# Nanobody substitutions against a bacterial MIP18 family-like domain-containing protein

Target sequence: MADIEKIKQSLKEVIDPEIGMNVVDLNMIKDIEITNDVVKVKMVLTVPGCPLAAFLKEEVKRKTEEVSEGKKVTVEMLDEKWVPPNF

Starting nanobody, numbered sequentially rather than by an antibody scheme: QVQLVESGGGLVQAGGSLRLSCAASGYTDSIRIVGWFRQAPGKEREGVAAMILRYDYPLYADSVKGRFTISRDKGKNTVYLQMDSLKPEDTATYYCAAYRPINLHKLSIQWGQGTQVTVSS

Predicted complex (target, then binder):
């Protein structure tokens, strides 16, 4: 049973190495859309052009797949700027 | 364990400039982000500018972009906010904030005492 809360909990295991904190609590995960066949995760990076962008994208995809019950997972990188929590 | 001291506030006429400083001391190696916030009377505290220290990467609120510049002096553990083209609506108490991860799930935010900026017409 895939749901947004299970996906968020799984994504708390993905650590942004630049800040040292998980991507969910850093507010890097902007949206999670679940359809019958697909889970789409929309996210931002803390720094544009981050050299670890591909690594973070793959980690988000992998951790989402672990709890998505065989649905296809896509990860979309948004152009919007990240801001720190409580900004 | 981290102490932040802001300085550089004051009274300035519209169109003028001020430079705020935020000096950090204590357990500073854990700081990952330094932010500047402001609070005007009767309003909520709002973010103004921040720097992600690993890359000296600046972030700005839209209301100050192009007028304010955040920078730092790594040797002095000091972050600056250069405020140019000041407007009366920039009048507020300005706070420095340091973001430190205390574990993989939580950032601690340490605040300074604040420094007053007053921009007269």
């Amino acid at each position: 049973m895939a749901d947004i809360e299970k996906i968020k909990q799984s994504l708390k295991e993905v650590i942004d190495p630049e800040i040292g904190m998980n991507v969910v609590d850093l507010n890097m995960i902007k949206d999670i859309e679940i359809t019958n066949d697909v889970v789409k995760v929309k996210m931002v990076l803390t720094v544009p052009g981050c050299p670890l962008a591909a690594f973070l994208k793959e980690e988000v995809k992998r951790k989402t797949e672990e709890v998505s019950e065989g649905k296809k997972v896509t990860v979309e990188m948004l152009d919007e700027k990240w801001v720190p929590p409580n900004f | 364990q981290v102490q932040l001291v802001e300085s550089g506030g004051g009274l300035v006429q519209a169109g003028g400039s001020l430079r705020l400083s935020c000096a950090a001391s204590g357990y500073t190696d854990s700081i990952r982000i330094v932010g500047w916030f402001r609070q005007a009377p009767g309003k909520e505290r709002e973010g103004v500018a921040a720097m992600i220290l690993r890359y000296d990467y600046p972030l700005y609120a839209d209301s100050v972009k192009g007028r304010f510049t955040i920078s730092r002096d790594k040797g002095k553990n000091t972050v600056y906010l250069q405020m140019d083209s000041l407007k009366p609506e920039d009048t507020a108490t300005y706070y420095c904030a340091a973001y430190r991860p205390i574990n993989l799930h939580k950032l601690s935010i340490q605040w300074g005492q604040g420094t007053q900026v007053t921009v007269s017409s």

Nothing here was measured; all structures and outcomes are computed predictions.

Mutant 1. Arg32Tyr/Leu59Met changed two binder residues: Arg32 in CDR1, which lay against target Ile19, and Leu59 in CDR2, which rested on target Trp82 and Pro84. The mutant was predicted to perform far worse than the starting design, which remained the incumbent. Both new side chains kept the same partners, while binder Ile33 lost touch with target Ile19 and binder Arg54 gained a salt bridge to target Glu18. These shifts hardly explained so large a drop, and neither substitution could be blamed alone.

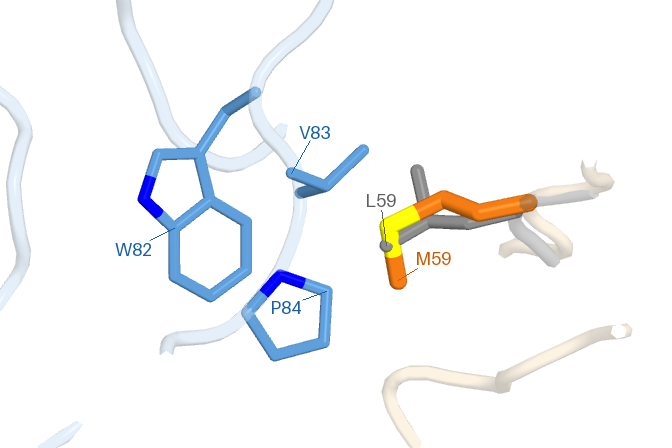
Leu59Met beside target Trp82, Val83 and Pro84, with the old side chain gray, the new one orange and target residues blue. These views use one predicted model apiece and draw its polar contacts as dashes; some don't hold up in repeat predictions, and the text doesn't count them.

Mutant 2. Arg54His replaced a CDR2 arginine that leaned against target Glu18. With this substitution, the binder was expected to track the incumbent closely, and it was not kept. Histidine preserved the contact and added a hydrogen bond to Glu18. An extra polar bond to an acid can be worth little when water could serve equally well, which may have been the case here.

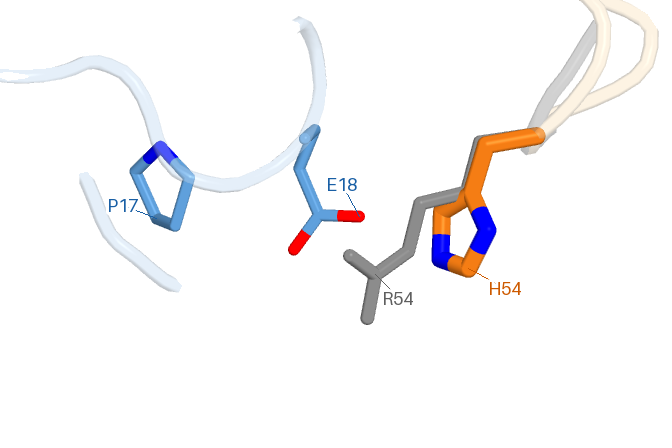
Arg54His beside target Pro17 and Glu18.

Mutant 3. Arg54Asn put a short, neutral amide in place of the same arginine next to target Glu18. The predicted change in binding was negligible, and the incumbent stayed. Asparagine only grazed Glu18. Together with the histidine result, this suggested that neither length nor positive charge mattered much at binder position 54.

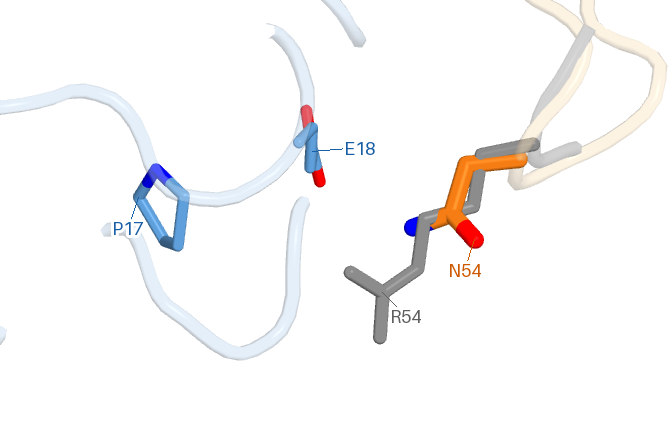
Arg54Asn beside target Pro17 and Glu18.

Mutant 4. Leu104Met altered a CDR3 residue whose side chain touched target Ile15 and whose backbone hydrogen-bonded to target Asn22. Modelled engagement with the target remained steady, so leucine was retained. Methionine reproduced these contacts, as might be expected of a similarly sized hydrophobic residue. Binder Arg54 again formed a salt bridge with target Glu18, without apparent benefit.

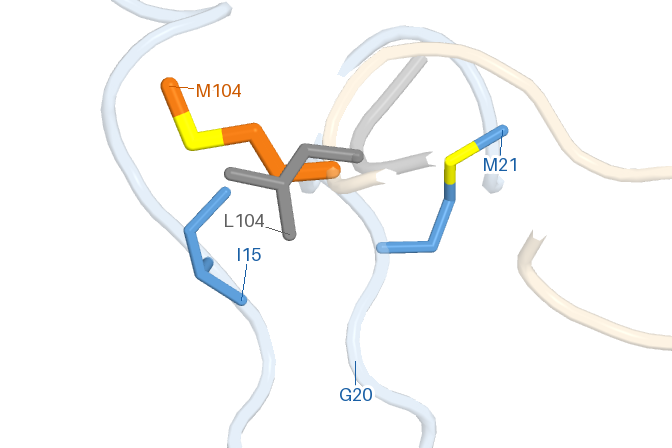
Leu104Met beside target Ile15, Gly20 and Met21.

Mutant 5. Pro101Leu replaced a CDR3 proline that only brushed target Ile19 and Gly20. The mutant was predicted to perform better and became the incumbent. Leucine settled against target Gly20 and Met21. Binder Ile52 and Leu107 also reached target Ile19, and binder Arg54 hydrogen-bonded to the backbone of target Pro17. The longer aliphatic side chain probably covered nonpolar surface that proline had left open, helping the binder close around this target loop.

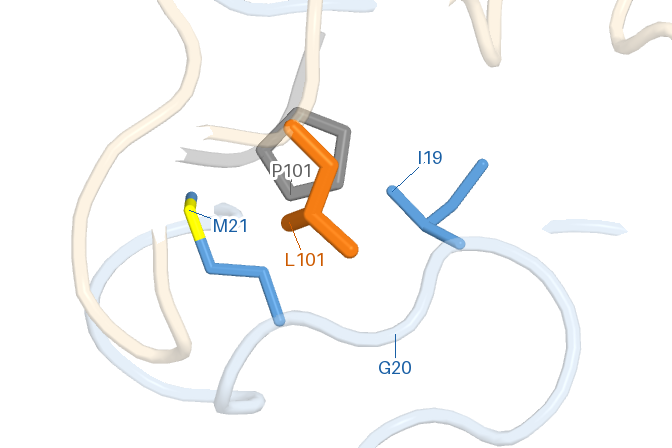
Pro101Leu beside target Ile19, Gly20 and Met21.

Mutant 6. His105Gly removed a CDR3 side chain from a residue that hydrogen-bonded to target Asn22 and Asp25. With glycine there, the binder was expected to outbind the incumbent, and the substitution was carried forward. Gly105 bonded to Asn22 through its backbone, including a main-chain-to-main-chain hydrogen bond. Elsewhere, binder Arg32 gained target Met21, Ala50 gained target Pro84, and Tyr55 bonded to target Glu18, while binder Ile33 left target Pro84 and Ile52 left target Thr46 and Val47. Removing the ring likely let CDR3 bring its backbone closer to Asn22, with some resettling across the interface.

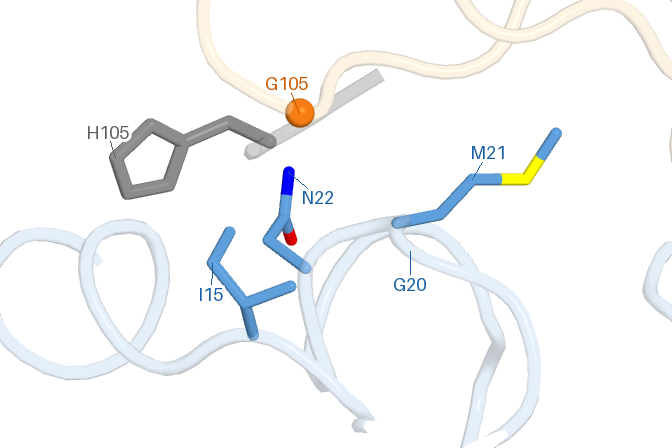
His105Gly beside target Ile15, Gly20, Met21 and Asn22, with the old binder laid onto the new pose.

Mutant 7. Arg100Leu exchanged charge for hydrophobicity at a CDR3 position in marginal contact with target Met21. Computed binding showed essentially no change, and arginine stayed. Leucine came no more firmly against Met21, presumably because this position offered a side chain little target surface to cover.

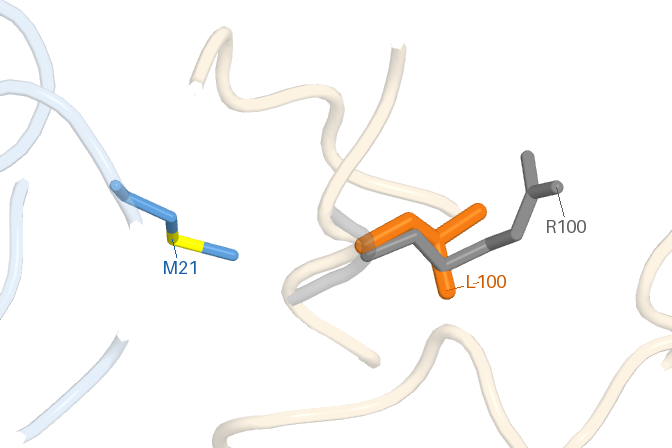
Arg100Leu beside target Met21.

Mutant 8. Ile52Ala shortened a CDR2 side chain that touched both Ile19 and Trp82 of the target. Predicted engagement faded sharply, and the mutant was dropped. Alanine made no stable contact with the target, and new contacts from binder Leu59 to target Pro84 and Phe87 did not compensate. Isoleucine probably filled the space between two hydrophobic residues from different target loops, a gap too wide for a methyl group.

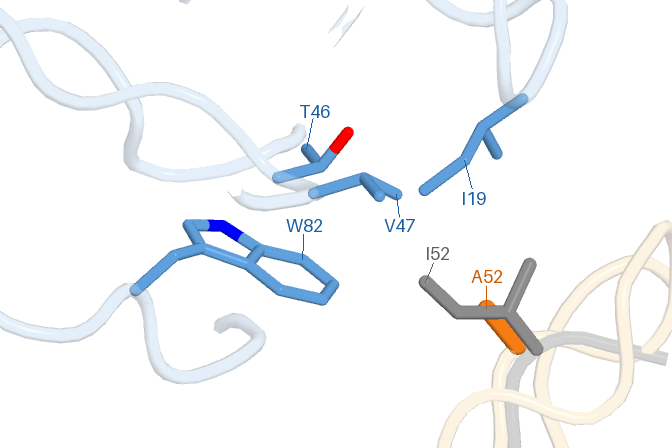
Ile52Ala beside target Ile19, Thr46, Val47 and Trp82.

Mutant 9. Leu101Trp enlarged the CDR3 residue lying against target Gly20 and Met21. The mutant was predicted to perform worse than the incumbent, so leucine was kept. Tryptophan held Met21 but not Gly20. Farther away, the backbone of binder Tyr60 lost its hydrogen bond to target Lys81, and binder Leu59 picked up target Pro84. With proline also inferior, the site appeared to suit a medium aliphatic side chain; the rigid indole may have nudged the binder out of position.

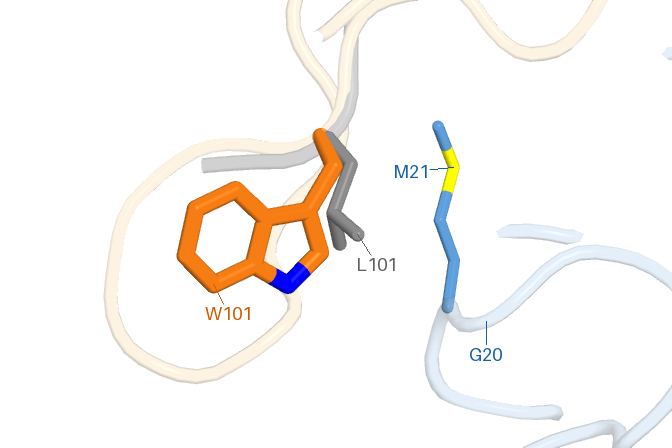
Leu101Trp beside target Gly20 and Met21.

Mutant 10. Ala50Asn/Leu107Gly changed binder Ala50 in CDR2, which sat against target Pro84 and Phe87, and Leu107 in CDR3, which touched target Met21, Asp25 and Pro85 and bonded to Asp25 through its backbone. With both included, the binder was expected to fall far short of the incumbent, and neither was kept. The complex could not be placed reliably, leaving no new contacts to read. A polar amide among nonpolar rings or the loss of the leucine side chain could each have been responsible.

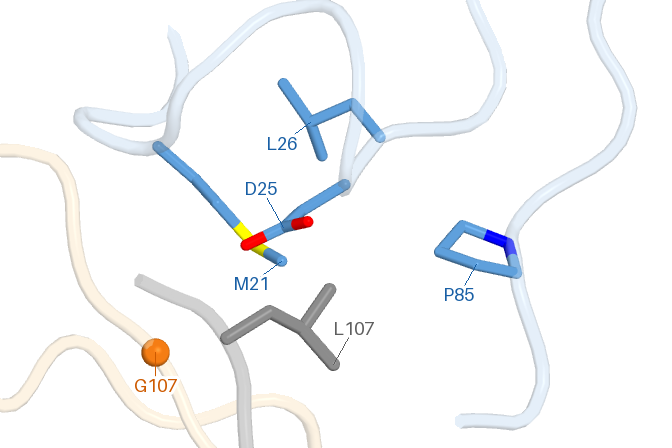
Leu107Gly beside target Met21, Asp25, Leu26 and Pro85.

Mutant 11. Leu107Tyr put an aromatic ring in place of the binder leucine that met target Met21, Asp25 and Pro85. Computed binding decreased, and the incumbent stood. Tyrosine touched the same residues, but the backbone hydrogen bond to Asp25 disappeared, and binder Leu101 slipped off target Gly20. Binder Arg54 gained a salt bridge to target Glu18, and Tyr57 reached target Val47. The ring was probably too bulky to fit while keeping the backbone near Asp25.

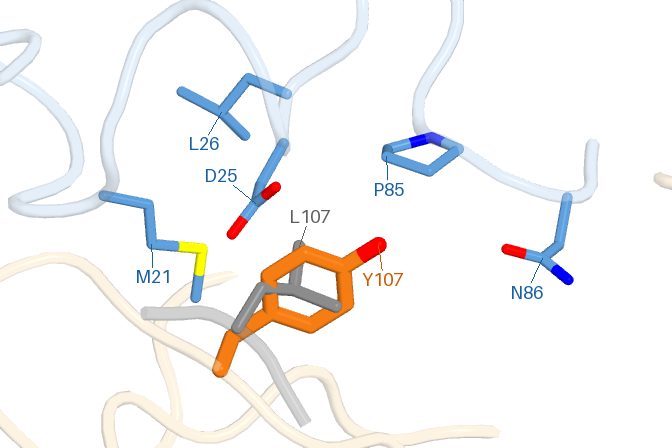
Leu107Tyr beside target Met21, Asp25, Leu26, Pro85 and Asn86.

Mutant 12. Tyr57Ile/Lys106Leu replaced binder Tyr57 in CDR2, which rested on target Pro48, and Lys106 in CDR3, which skimmed target Met21, Asn22 and Asp25. Modelled engagement fell steeply, and the pair was discarded. Ile57 touched target Val47 instead of Pro48, Leu106 remained peripheral, and binder Arg32 lost a hydrogen bond to the backbone of target Ile19. Aromatic rings sit well against proline, making the loss of tyrosine a plausible cause, but the substitutions were not tested apart.

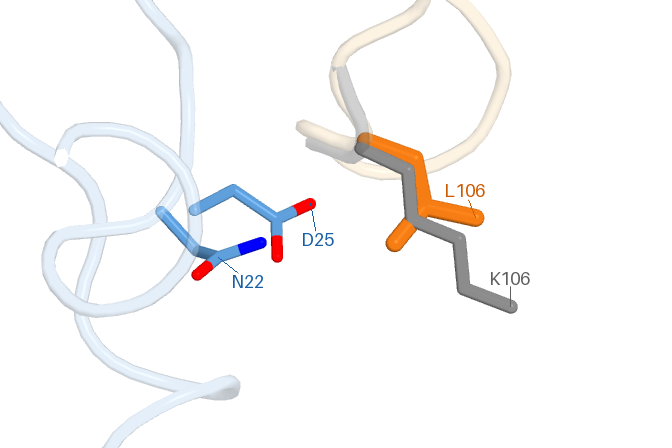
Lys106Leu beside target Asn22 and Asp25.

Mutant 13. Lys106Gly/Leu107Met changed adjacent CDR3 residues: the lysine at the fringe of target Met21, Asn22 and Asp25, and the leucine against target Met21, Asp25 and Pro85. The mutant was predicted to perform better and became the incumbent. Gly106 stayed peripheral, and Met107 kept leucine's contacts, including the backbone bond to Asp25. Binder Arg32 lost its bond to target Ile19, and Leu101 left target Gly20, so the contacts did not explain the gain. A more pliable turn or a more adaptable side chain may have helped, but neither substitution could be credited alone.

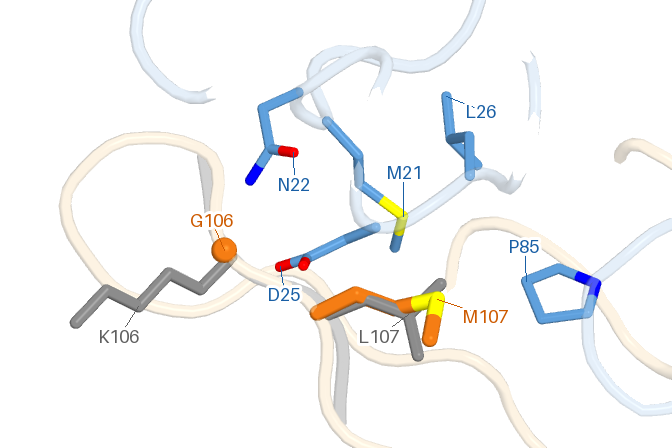
Lys106Gly/Leu107Met beside target Met21, Asn22, Asp25, Leu26 and Pro85.

Mutant 14. Tyr99Pro replaced a CDR3 tyrosine that lay against target Pro84 and Pro85 and hydrogen-bonded to the Pro85 backbone. With proline there, the binder was expected to underperform the incumbent by a wide margin, and tyrosine was retained. No dependable binding geometry emerged. Proline removed both the aromatic face and the hydroxyl, and its constrained backbone may also have distorted the base of CDR3.

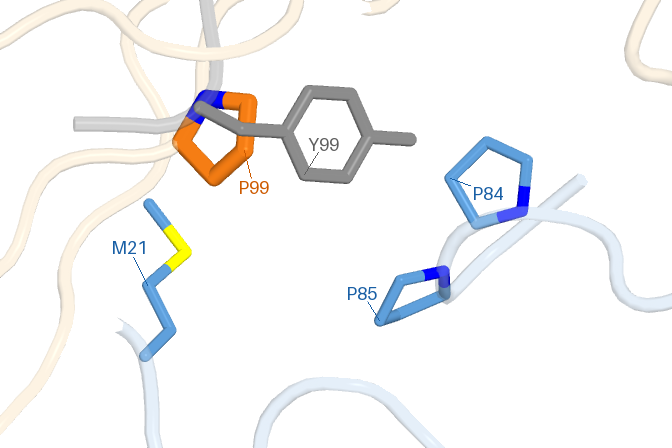
Tyr99Pro beside target Met21, Pro84 and Pro85, with the mutant laid onto the earlier design's pose.

Mutant 15. Gly105Leu added a side chain to the CDR3 residue whose backbone bonded to target Asn22. The computed effect was a decrease in binding, so glycine stayed. Leucine reached target Ile15 and kept some hydrogen bonding to Asn22, but the bond between the two main chains was lost, and binder Met107 no longer touched target Pro85. Like histidine earlier, a bulky side chain seemed to hold the loop away from its preferred position.

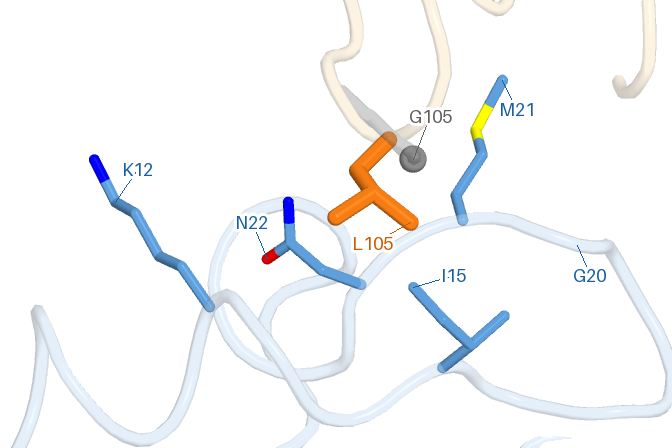
Gly105Leu beside target Lys12, Ile15, Gly20, Met21 and Asn22.

Mutant 16. Leu59Val/Gly105Ser shortened the CDR2 residue on target Trp82 and added a small polar side chain to the CDR3 residue bonded to target Asn22. Predicted engagement held steady, and the incumbent remained. Val59 touched target Trp82, Val83 and Phe87, and binder Tyr57 gained target Val47. Ser105 reached target Ile15 with the backbone bonds to Asn22 intact. Serine was apparently compact enough to fit, although opposing effects of the two substitutions could have cancelled.

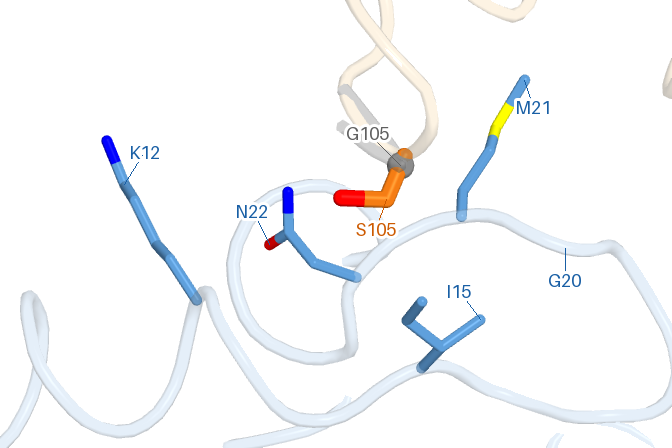
Gly105Ser beside target Lys12, Ile15, Gly20, Met21 and Asn22.

Mutant 17. Arg100Gln neutralized the CDR3 arginine at the edge of target Met21. The mutant was predicted to perform on par with the incumbent and was not adopted. Glutamine, too, made only glancing contact. Charged, hydrophobic and neutral polar residues had now behaved alike, suggesting that this side chain contributed little.

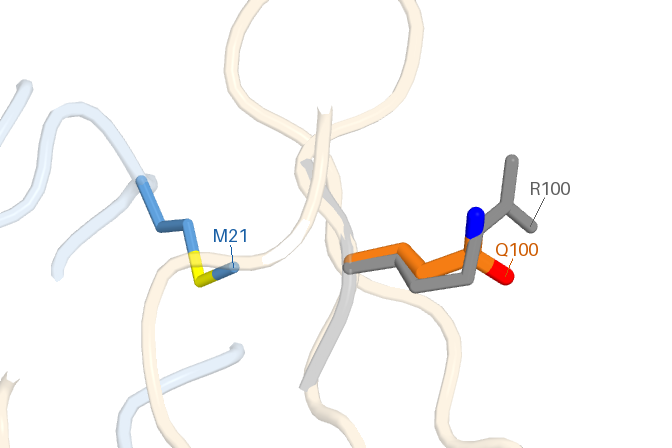
Arg100Gln beside target Met21.

Mutant 18. Leu104Phe/Gly105Asn changed binder Leu104, by now only loosely touching target Lys12 and Ile15, and Gly105, with its backbone bonds to target Asn22. With both included, the binder was expected to match the incumbent, which stayed. Phe104 merely skirted target Ile15 and Gly20. Asn105 touched Ile15 and preserved the bonds to Asn22, and binder Tyr57 again reached target Val47. As with serine, keeping the backbone pairing seemed to matter more than gaining Ile15.

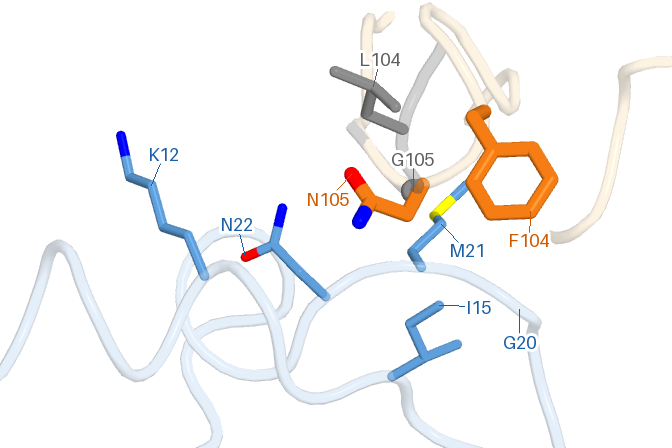
Leu104Phe/Gly105Asn beside target Lys12, Ile15, Gly20, Met21 and Asn22.

The best design overall was mutant 13, carrying Pro101Leu/His105Gly/Lys106Gly/Leu107Met, all in CDR3. It was predicted to bind far better than the starting nanobody, with a confidently modelled interface.

Final sequence: QVQLVESGGGLVQAGGSLRLSCAASGYTDSIRIVGWFRQAPGKEREGVAAMILRYDYPLYADSVKGRFTISRDKGKNTVYLQMDSLKPEDTATYYCAAYRLINLGGMSIQWGQGTQVTVSS

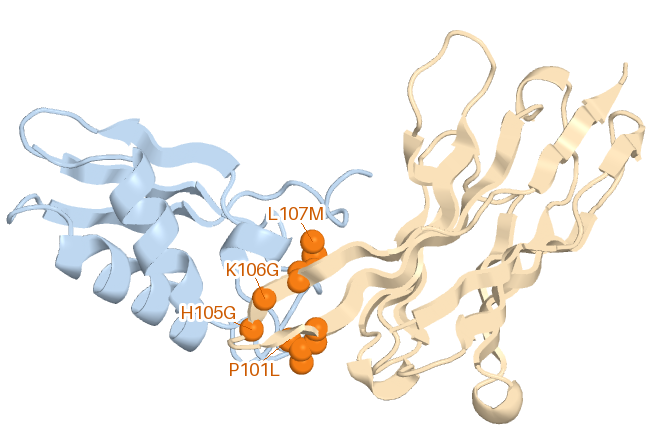
The whole final complex, with the target pale blue, the binder pale orange and the side chains that differ from the start as orange spheres.

The predictions favored a binder that covered the target's nonpolar loop residues, chiefly Ile19, Met21, Trp82, Pro84 and Pro85, while laying its CDR3 backbone against target Asn22 and Asp25. The clearest needs in the binder were a hydrophobic side chain such as Ile52 between target Ile19 and Trp82, Tyr99 against target Pro84 and Pro85, and a medium aliphatic residue such as Leu101 on target Met21. Binder position 105 favored glycine, with serine and asparagine apparently tolerated in double mutants. Position 107 suited a nonaromatic hydrophobic residue, with methionine next to Gly106 the best combination seen.

Binder Arg32, Ala50 and Tyr57 were changed only in pairs that fared much worse, so keeping them was the cautious reading. Ile33 and Phe37 added hydrophobic contacts, and Tyr55 bonded to target Glu18, but these went untested. Binder positions 54, 100 and 104 accepted the replacements tried without gain, and a salt bridge from Arg54 to target Glu18 brought no evident advantage. The predictions argued against shrinking Ile52 to alanine, placing proline at 99, putting large rings at 101 or 107, and crowding position 105 with a side chain that kept the binder's backbone from pairing with target Asn22.